Client: How does the starting minibinder sit on its target, a MarR family transcriptional regulator from Listeria?

The target is: MTLNDKIIFYLIENPKATNSDIANFCEIQENHAKVTISKLKSRGHIEISGQGASRTITVLKEPTVKLDKKERYNRQLDFLEEIMFSDVDPKYRLEASSQHIRLLNKL

The starting binder is: SMRLARQALATLEAARAGEITADEALRRMEKIQSKIKADPGVSSKERMTAALLFLEFDKLLFKLQDEEDRRERGENQ

Here is the predicted structure of the unmutated complex.
Amino acid sequence: MTLNDKIIFYLIENPKATNSDIANFCEIQENHAKVTISKLKSRGHIEISGQGASRTITVLKEPTVKLDKKERYNRQLDFLEEIMFSDVDPKYRLEASSQHIRLLNKL
Amino acid sequence: SMRLARQALATLEAARAGEITADEALRRMEKIQSKIKADPGVSSKERMTAALLFLEFDKLLFKLQDEEDRRERGENQ
């Protein structure tokens, strides 16, 4: 998860968060949080209303969930293994093994 | 006897047609997979059919992610 995504997900639930709140949550310097907030605003990902204690940050663009290819393939490998090692028709066990090998070759 | 596999197929087809978002399709596919894993009564034929559909769906997701990443960088003109 990128820093930008972490900040956006935090702001969805904490629209009144201060730069200090964001910095503490993300374990970064406050100045780094300030720069990142300015960048997110300029890119159209957030909108800032009000100032100081009345500041509210609205998320305009939620991050697309980034797919972890390795995690996705590992989930499918686990699913295929359940078929391969079950006490079922050998046809389906062989098909699952074939797909398992093909998927391993993609890792 | 193939109810969950048909749901996976319908989800894949809806995503391909642009009728639902990739994020919604992913949520549906994860639910279907969880239901199959939790139900020992699901046949091996249905499990294998669904497994093939999950593999096809992952190919679609990676394609859609790559296209969106290129648009965000302005590389796909």

Consultant: The structures and binding effects here are all computed, with nothing measured. The binder uses its second and third helices. Its Gln33, Ile36, Lys37, Ala51 and Phe54 surround target Phe79, while its Glu30 and Asp58 form salt bridges with target Arg72. The third helix runs from target Val88 and Tyr92 to the loop carrying Lys66 and Leu67. Each variant is compared with the parent sequence, the best design so far.

Client: What about arginine 27 to phenylalanine, in the binder's second helix? The arginine has no steady contact.

Consultant: Predicted binding is about the same, so the parent sequence stays. Phe27 meets target Phe25, and binder Asp23 reaches target Phe9, without a clear benefit.

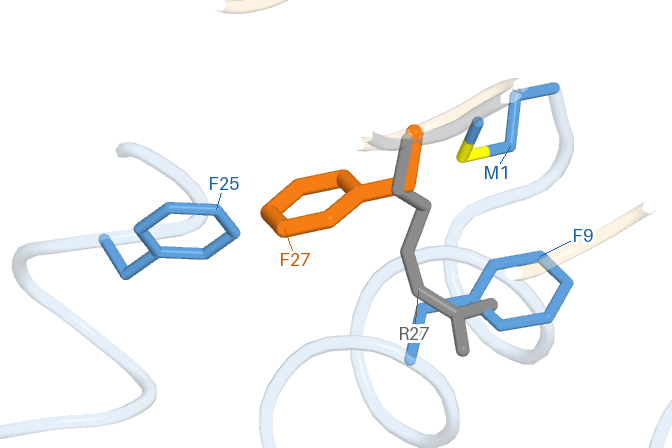
Arginine 27 to phenylalanine near target Met1, Phe9 and Phe25, with the old binder overlaid on the new pose, the old side chain gray, the new orange and target residues blue. Here and below, any dashes link polar atoms that lie close in one sampled model; the text follows the consensus of the predictions, so the two can differ.

Client: And phenylalanine 54 to tryptophan, where the third helix rests against target Phe79?

Consultant: That is a poorer predicted binder and is dropped. It has no reliable pose, but the larger ring may crowd the cluster around Phe79.

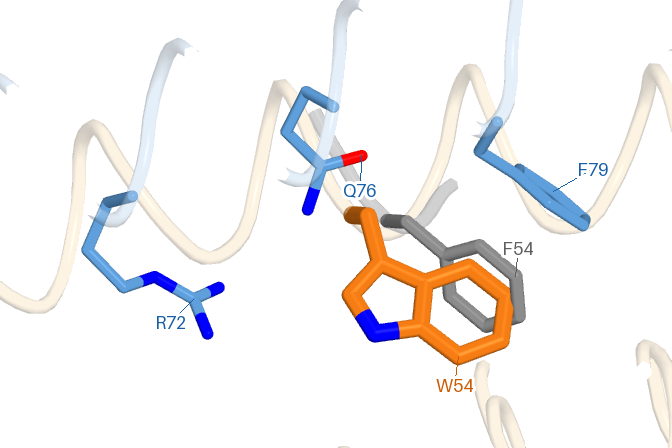
Phenylalanine 54 to tryptophan, with target Arg72, Gln76 and Phe79.

Client: Suppose we combine serine 44 to tryptophan, lysine 45 to leucine and leucine 52 to lysine. In the third helix, Ser44 touches target Val88 and Tyr92, Lys45 touches Tyr92, and Leu52 touches Gln99.

Consultant: The modelled interaction gets far weaker, and the placement becomes uncertain. Bulk at 44 could obstruct the helix's approach, though no single swap can be blamed.

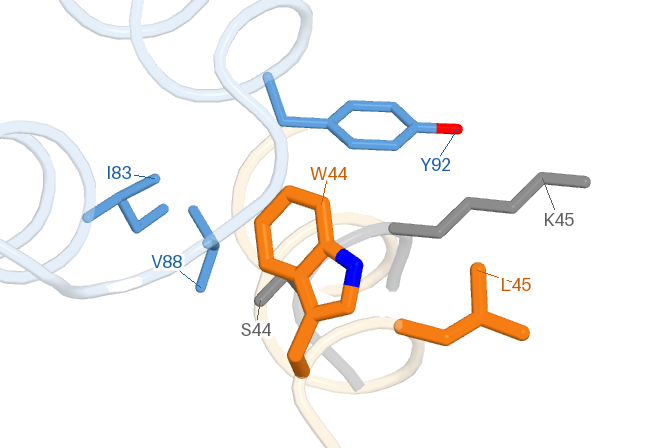
Serine 44 to tryptophan and lysine 45 to leucine, with target Ile83, Val88 and Tyr92.

Client: What does aspartate 58 to tyrosine do? This third-helix aspartate pairs with target Arg72 and hydrogen-bonds to Gln76.

Consultant: The variant is predicted to bind worse, so Asp58 stays. Its new contacts are uncertain, but a large neutral ring cannot replace the salt bridge, which probably contributes.

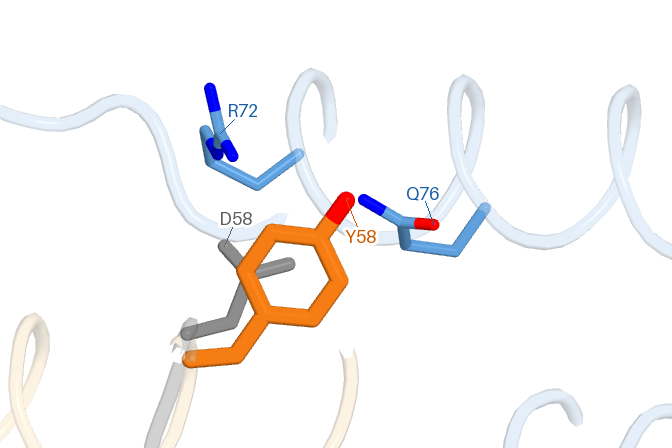
Aspartate 58 to tyrosine, overlaid on the earlier pose, with target Arg72 and Gln76.

Client: How about methionine 48 to tryptophan? Met48, in the third helix, lies against target Tyr92, Glu95 and Ala96.

Consultant: It is inferior by the score and cannot be placed with confidence. A flexible methionine may fit a space that a broad, rigid ring cannot.

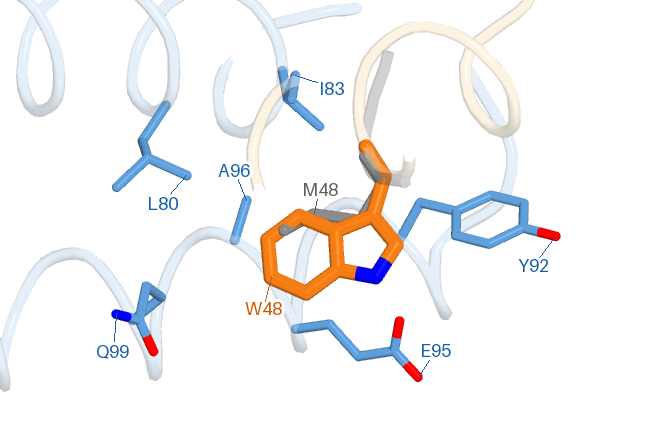
Methionine 48 to tryptophan, with target Tyr92, Glu95, Ala96 and their neighbours.

Client: Further along that helix, Phe62 contacts target Leu67, Lys69, Arg72 and Tyr73. What happens with phenylalanine 62 to asparagine?

Consultant: The prediction hardly moves, and Phe62 stays. Asn62 hydrogen-bonds to target Arg72 and Tyr73, perhaps offsetting the lost ring. Nearby contacts shift too: binder Gln33 replaces Asp58 in bonding to target Gln76, and binder Glu30 loses its bridge to Arg72.

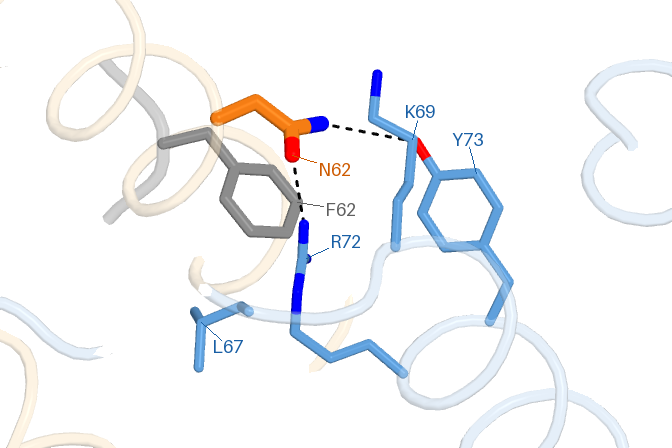
Phenylalanine 62 to asparagine, with target Leu67, Lys69, Arg72 and Tyr73.

Client: And aspartate 23 to serine, in the second helix? The aspartate has no consistent partner.

Consultant: This is a better predicted binder and becomes the parent sequence. Ser23 sits against target Phe9 and hydrogen-bonds to the backbone of Pro63. A small neutral residue probably approaches more easily than an acid, given target Glu62 nearby.

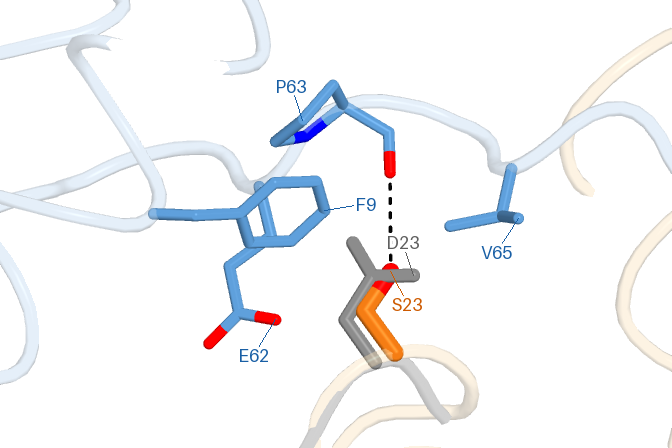
Aspartate 23 to serine, with the old binder overlaid on the new pose beside target Phe9, Glu62, Pro63 and Val65.

Client: Take threonine 21 to histidine, arginine 47 to serine and phenylalanine 54 to serine together. Thr21, in a loop, hydrogen-bonds to target Glu62, while Arg47 and Phe54 cover target Ile83 and Phe79.

Consultant: That variant is predicted to bind far worse, with no dependable pose. The serines may leave hydrophobic surface uncovered, and histidine may disturb the loop contact, but their effects cannot be separated.

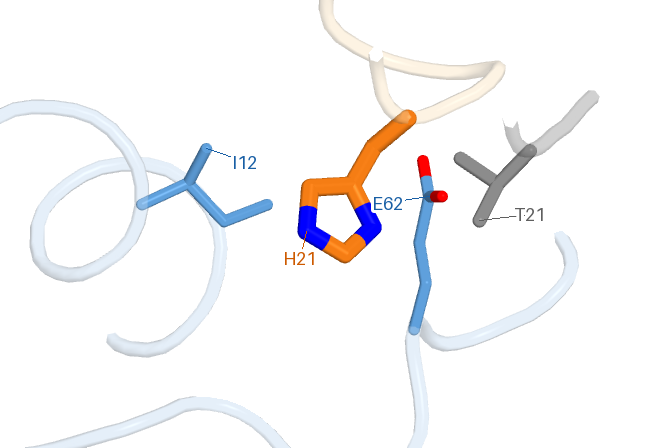
Threonine 21 to histidine, with target Ile12 and Glu62.

Client: What about phenylalanine 62 to isoleucine, replacing the ring among target Leu67, Lys69, Arg72 and Tyr73?

Consultant: The modelled interaction gets weaker, and the pose is unresolved. Since asparagine is tolerated, losing the ring is an insufficient explanation. Isoleucine branches close to the backbone, which may fit poorly here.

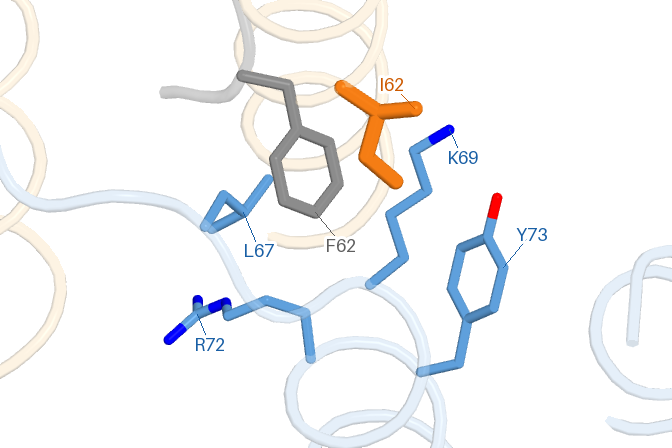
Phenylalanine 62 to isoleucine, with target Leu67, Lys69, Arg72 and Tyr73.

Client: And leucine 52 to histidine, where the binder touches target Gln99?

Consultant: It is about level by the score and is not kept. His52 still touches Gln99 and adds a hydrogen bond to target Glu95. Binder Met48 gains target Leu80 while binder Leu55 loses Gln76, so the changes may balance.

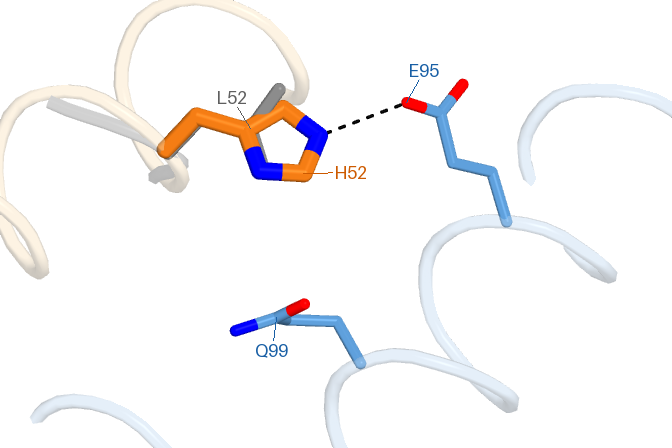
Leucine 52 to histidine, with target Glu95 and Gln99.

Client: What comes of serine 44 to glycine? The serine rests on target Val88 and Tyr92.

Consultant: The result is a far better predicted binder, and the new parent sequence. Gly44 only grazes those residues, so the contacts do not explain the gain. Removing the side chain may let the start of the helix settle more comfortably.

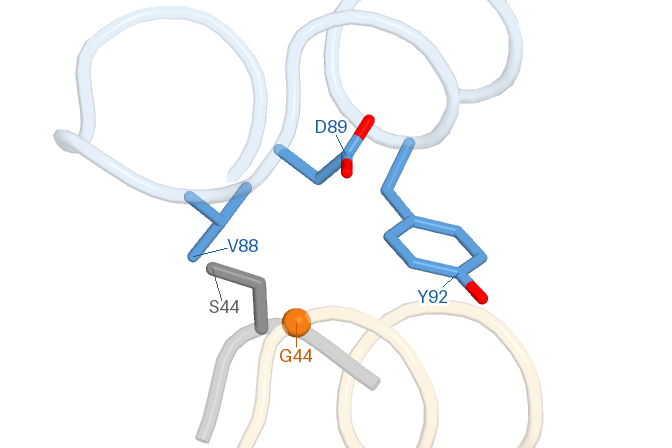
Serine 44 to glycine, with target Val88, Asp89 and Tyr92.

Client: Consider serine 23 to alanine, leucine 26 to methionine and glutamine 65 to valine. Ser23 touches target Phe9, and Leu26 skims Val65 and Arg72. Gln65, in the third helix, contacts target Leu67 and hydrogen-bonds to its backbone.

Consultant: Predicted binding is essentially unchanged, and none is kept. Ala23 retains Phe9, Met26 lies against target Val65 and Leu67, and the binder's Val65 touches Leu67 without the hydrogen bond. Added packing may compensate for that loss.

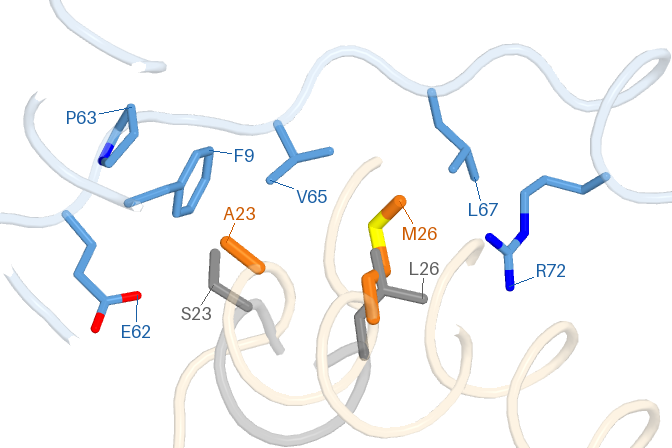
Serine 23 to alanine and leucine 26 to methionine, with target Phe9, Val65, Leu67 and their neighbours.

Client: What about glutamate 30 to alanine, phenylalanine 62 to methionine and glutamate 72 to lysine? Glu30 bridges to target Arg72 and Arg75, Phe62 occupies its site by Leu67 and Tyr73, and Glu72 brushes target Thr64.

Consultant: They come out about even by the score, so the parent sequence stands. Ala30 and Lys72 make no lasting contact, while Met62 keeps target Leu67, Lys69 and Tyr73. The Glu30 salt bridges seem dispensable, at least in this combination.

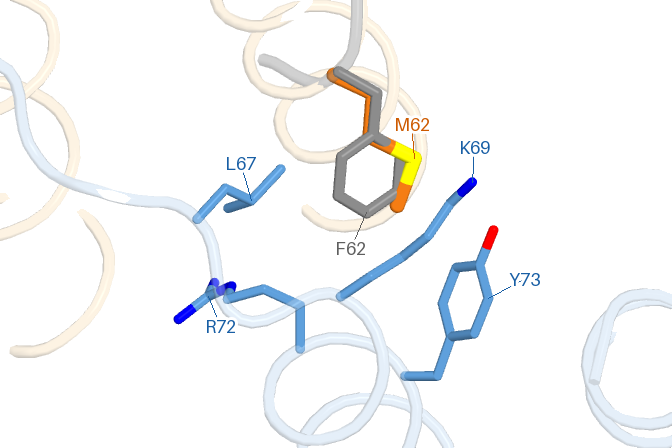
Phenylalanine 62 to methionine, with target Leu67, Lys69, Arg72 and Tyr73.

Client: And lysine 31 to arginine? This second-helix lysine currently pairs with target Glu13.

Consultant: The modelled interaction is about as strong, and Lys31 stays. Arg31 has no regular partner, while binder Ser23 gains a hydrogen bond to target Glu62. The lost bridge may be minor, or compensated.

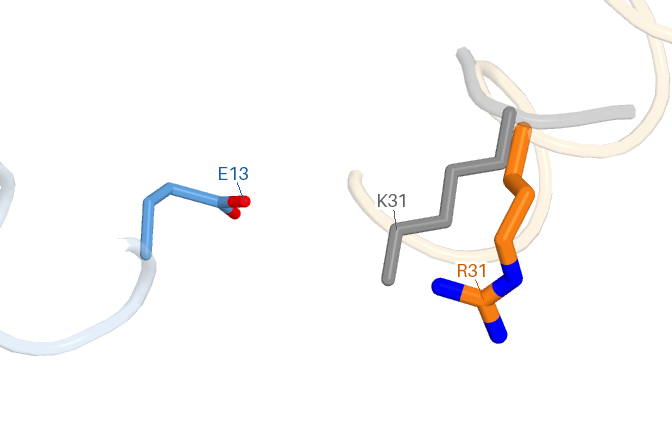
Lysine 31 to arginine, with target Glu13.

Client: How do arginine 27 to phenylalanine, lysine 37 to arginine and leucine 61 to phenylalanine fare together? Arg27 now pairs with target Glu13 and Glu62. Lys37 touches target Phe79 and pairs with Glu82, and Leu61, in the third helix, touches target Leu67.

Consultant: This variant is predicted to bind far better and becomes the parent sequence. Phe27 nestles among target Met1, Lys6, Phe9, Tyr10, Glu13 and Phe25, while Arg37 and Phe61 keep their predecessors' partners. Binder Ser23 also bonds to the backbone of target Val65. Burying a ring in that aromatic patch is a plausible cause, but the same swap alone is neutral in the starting design, so it may depend on the earlier or accompanying swaps.

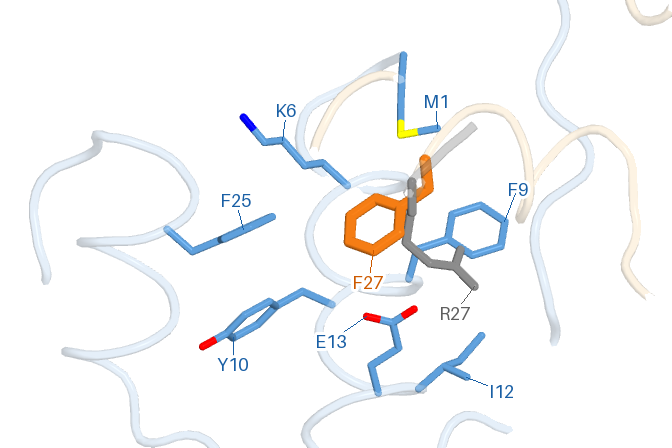
Arginine 27 to phenylalanine, with target Phe9, Tyr10, Phe25 and their neighbours.

Client: What about methionine 48 to asparagine? Met48 now contacts target Ile83, Tyr92, Glu95 and Ala96.

Consultant: There is little predicted difference, so Met48 remains. Asn48 touches Tyr92 and hydrogen-bonds to its backbone and to Glu95. Polar bonds apparently can replace some packing here, whereas tryptophan may simply be too large.

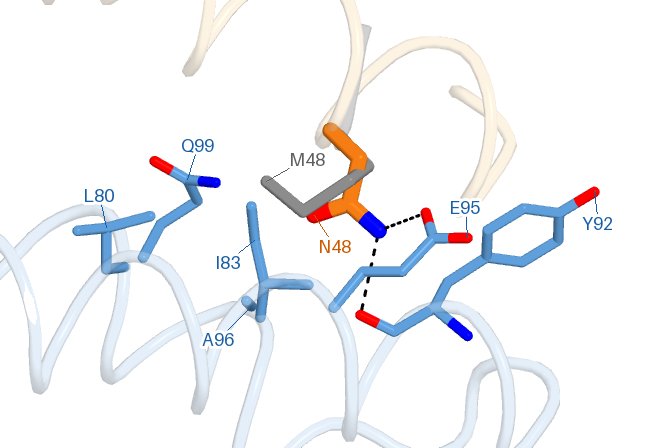
Methionine 48 to asparagine, with target Ile83, Tyr92, Glu95 and their neighbours.

Client: And glutamine 65 to tyrosine? Gln65 lies along target Lys66 and bonds to the backbone of Leu67.

Consultant: It is far inferior by the score. Tyr65 leans on target Leu67 and Lys69 but lacks the backbone bond. Binder Asp69 also loses its bridge to target Lys66, and binder Leu26 loses Leu67. Because valine is tolerated in an earlier combination, bulk disturbing this loop seems likelier than the missing bond alone.

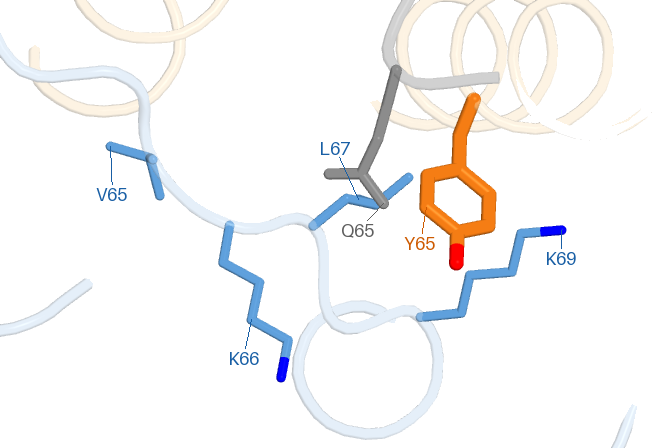
Glutamine 65 to tyrosine, with target Val65, Lys66, Leu67 and Lys69.

Client: Suppose we make glutamine 33 to tryptophan, arginine 37 to leucine and phenylalanine 62 to threonine. Gln33 bonds to target Gln76, Arg37 pairs with Glu82, and both touch Phe79. Phe62 spans target Leu67 to Lys69, plus Arg72 and Tyr73.

Consultant: That gives a far poorer predicted binder. Trp33 touches Phe79 and Glu82 without bonding to Gln76, Leu37 loses steady contact, and Thr62 keeps only Arg72, with a hydrogen bond. Binder Ile36 also leaves Phe79. Threonine branches like isoleucine, which may matter, but any of these swaps could contribute.

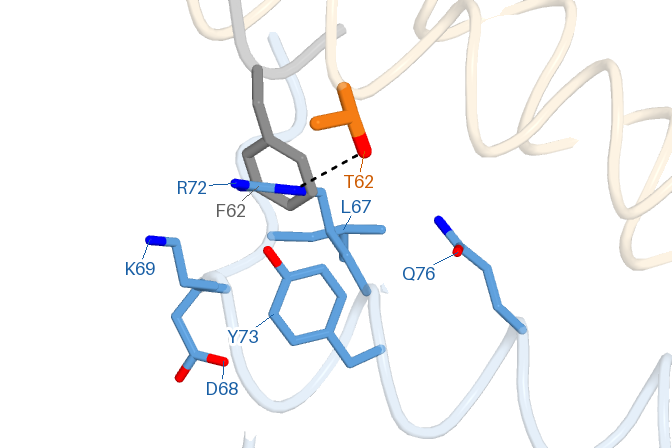
Phenylalanine 62 to threonine, with target Leu67, Arg72, Tyr73 and their neighbours.

Client: What does lysine 59 to arginine do? This third-helix lysine sits near the similarly charged target Lys106.

Consultant: Predicted binding holds steady, and the swap is not kept. Arg59 is still positive and still near Lys106, so any repulsion presumably persists.

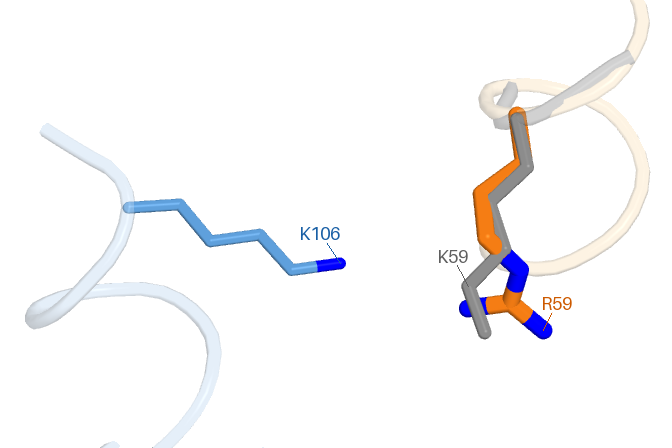
Lysine 59 to arginine, with target Lys106.

Client: Which design ranks highest overall?

Consultant: The one carrying aspartate 23 to serine, arginine 27 to phenylalanine, lysine 37 to arginine, serine 44 to glycine and leucine 61 to phenylalanine. It is predicted to bind far better than the start, with a confidently modelled interface.

Its sequence is: SMRLARQALATLEAARAGEITASEALFRMEKIQSKIRADPGVSGKERMTAALLFLEFDKLFFKLQDEEDRRERGENQ

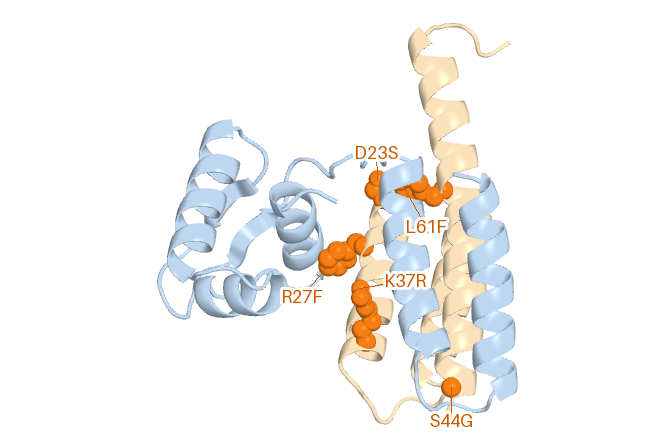
The final complex, with the target pale blue, the binder pale orange and side chains that differ from the start as orange spheres.

Client: So what does this target want from a binder?

Consultant: The predictions favor a snug cluster around target Phe79, built from binder Gln33, Ile36, Ala51 and Phe54, with a long positive residue at 37 reaching target Glu82. They favor Asp58 against target Arg72, and Gln65 along the backbone of target Leu67. The clearest individual gains come from small residues, serine at binder position 23 and glycine at 44. Phe27 against target Phe9, Tyr10 and Phe25 is favored in company with those and with Arg37 and Phe61.

Binder positions 48, 52 and 62 accept either suitable hydrophobic side chains or polar ones that find hydrogen bonds. The predictions argue against tryptophan at 48 or 54, tyrosine at 58 or 65 and isoleucine at 62, and less certainly against threonine at 62 or bulk at 44.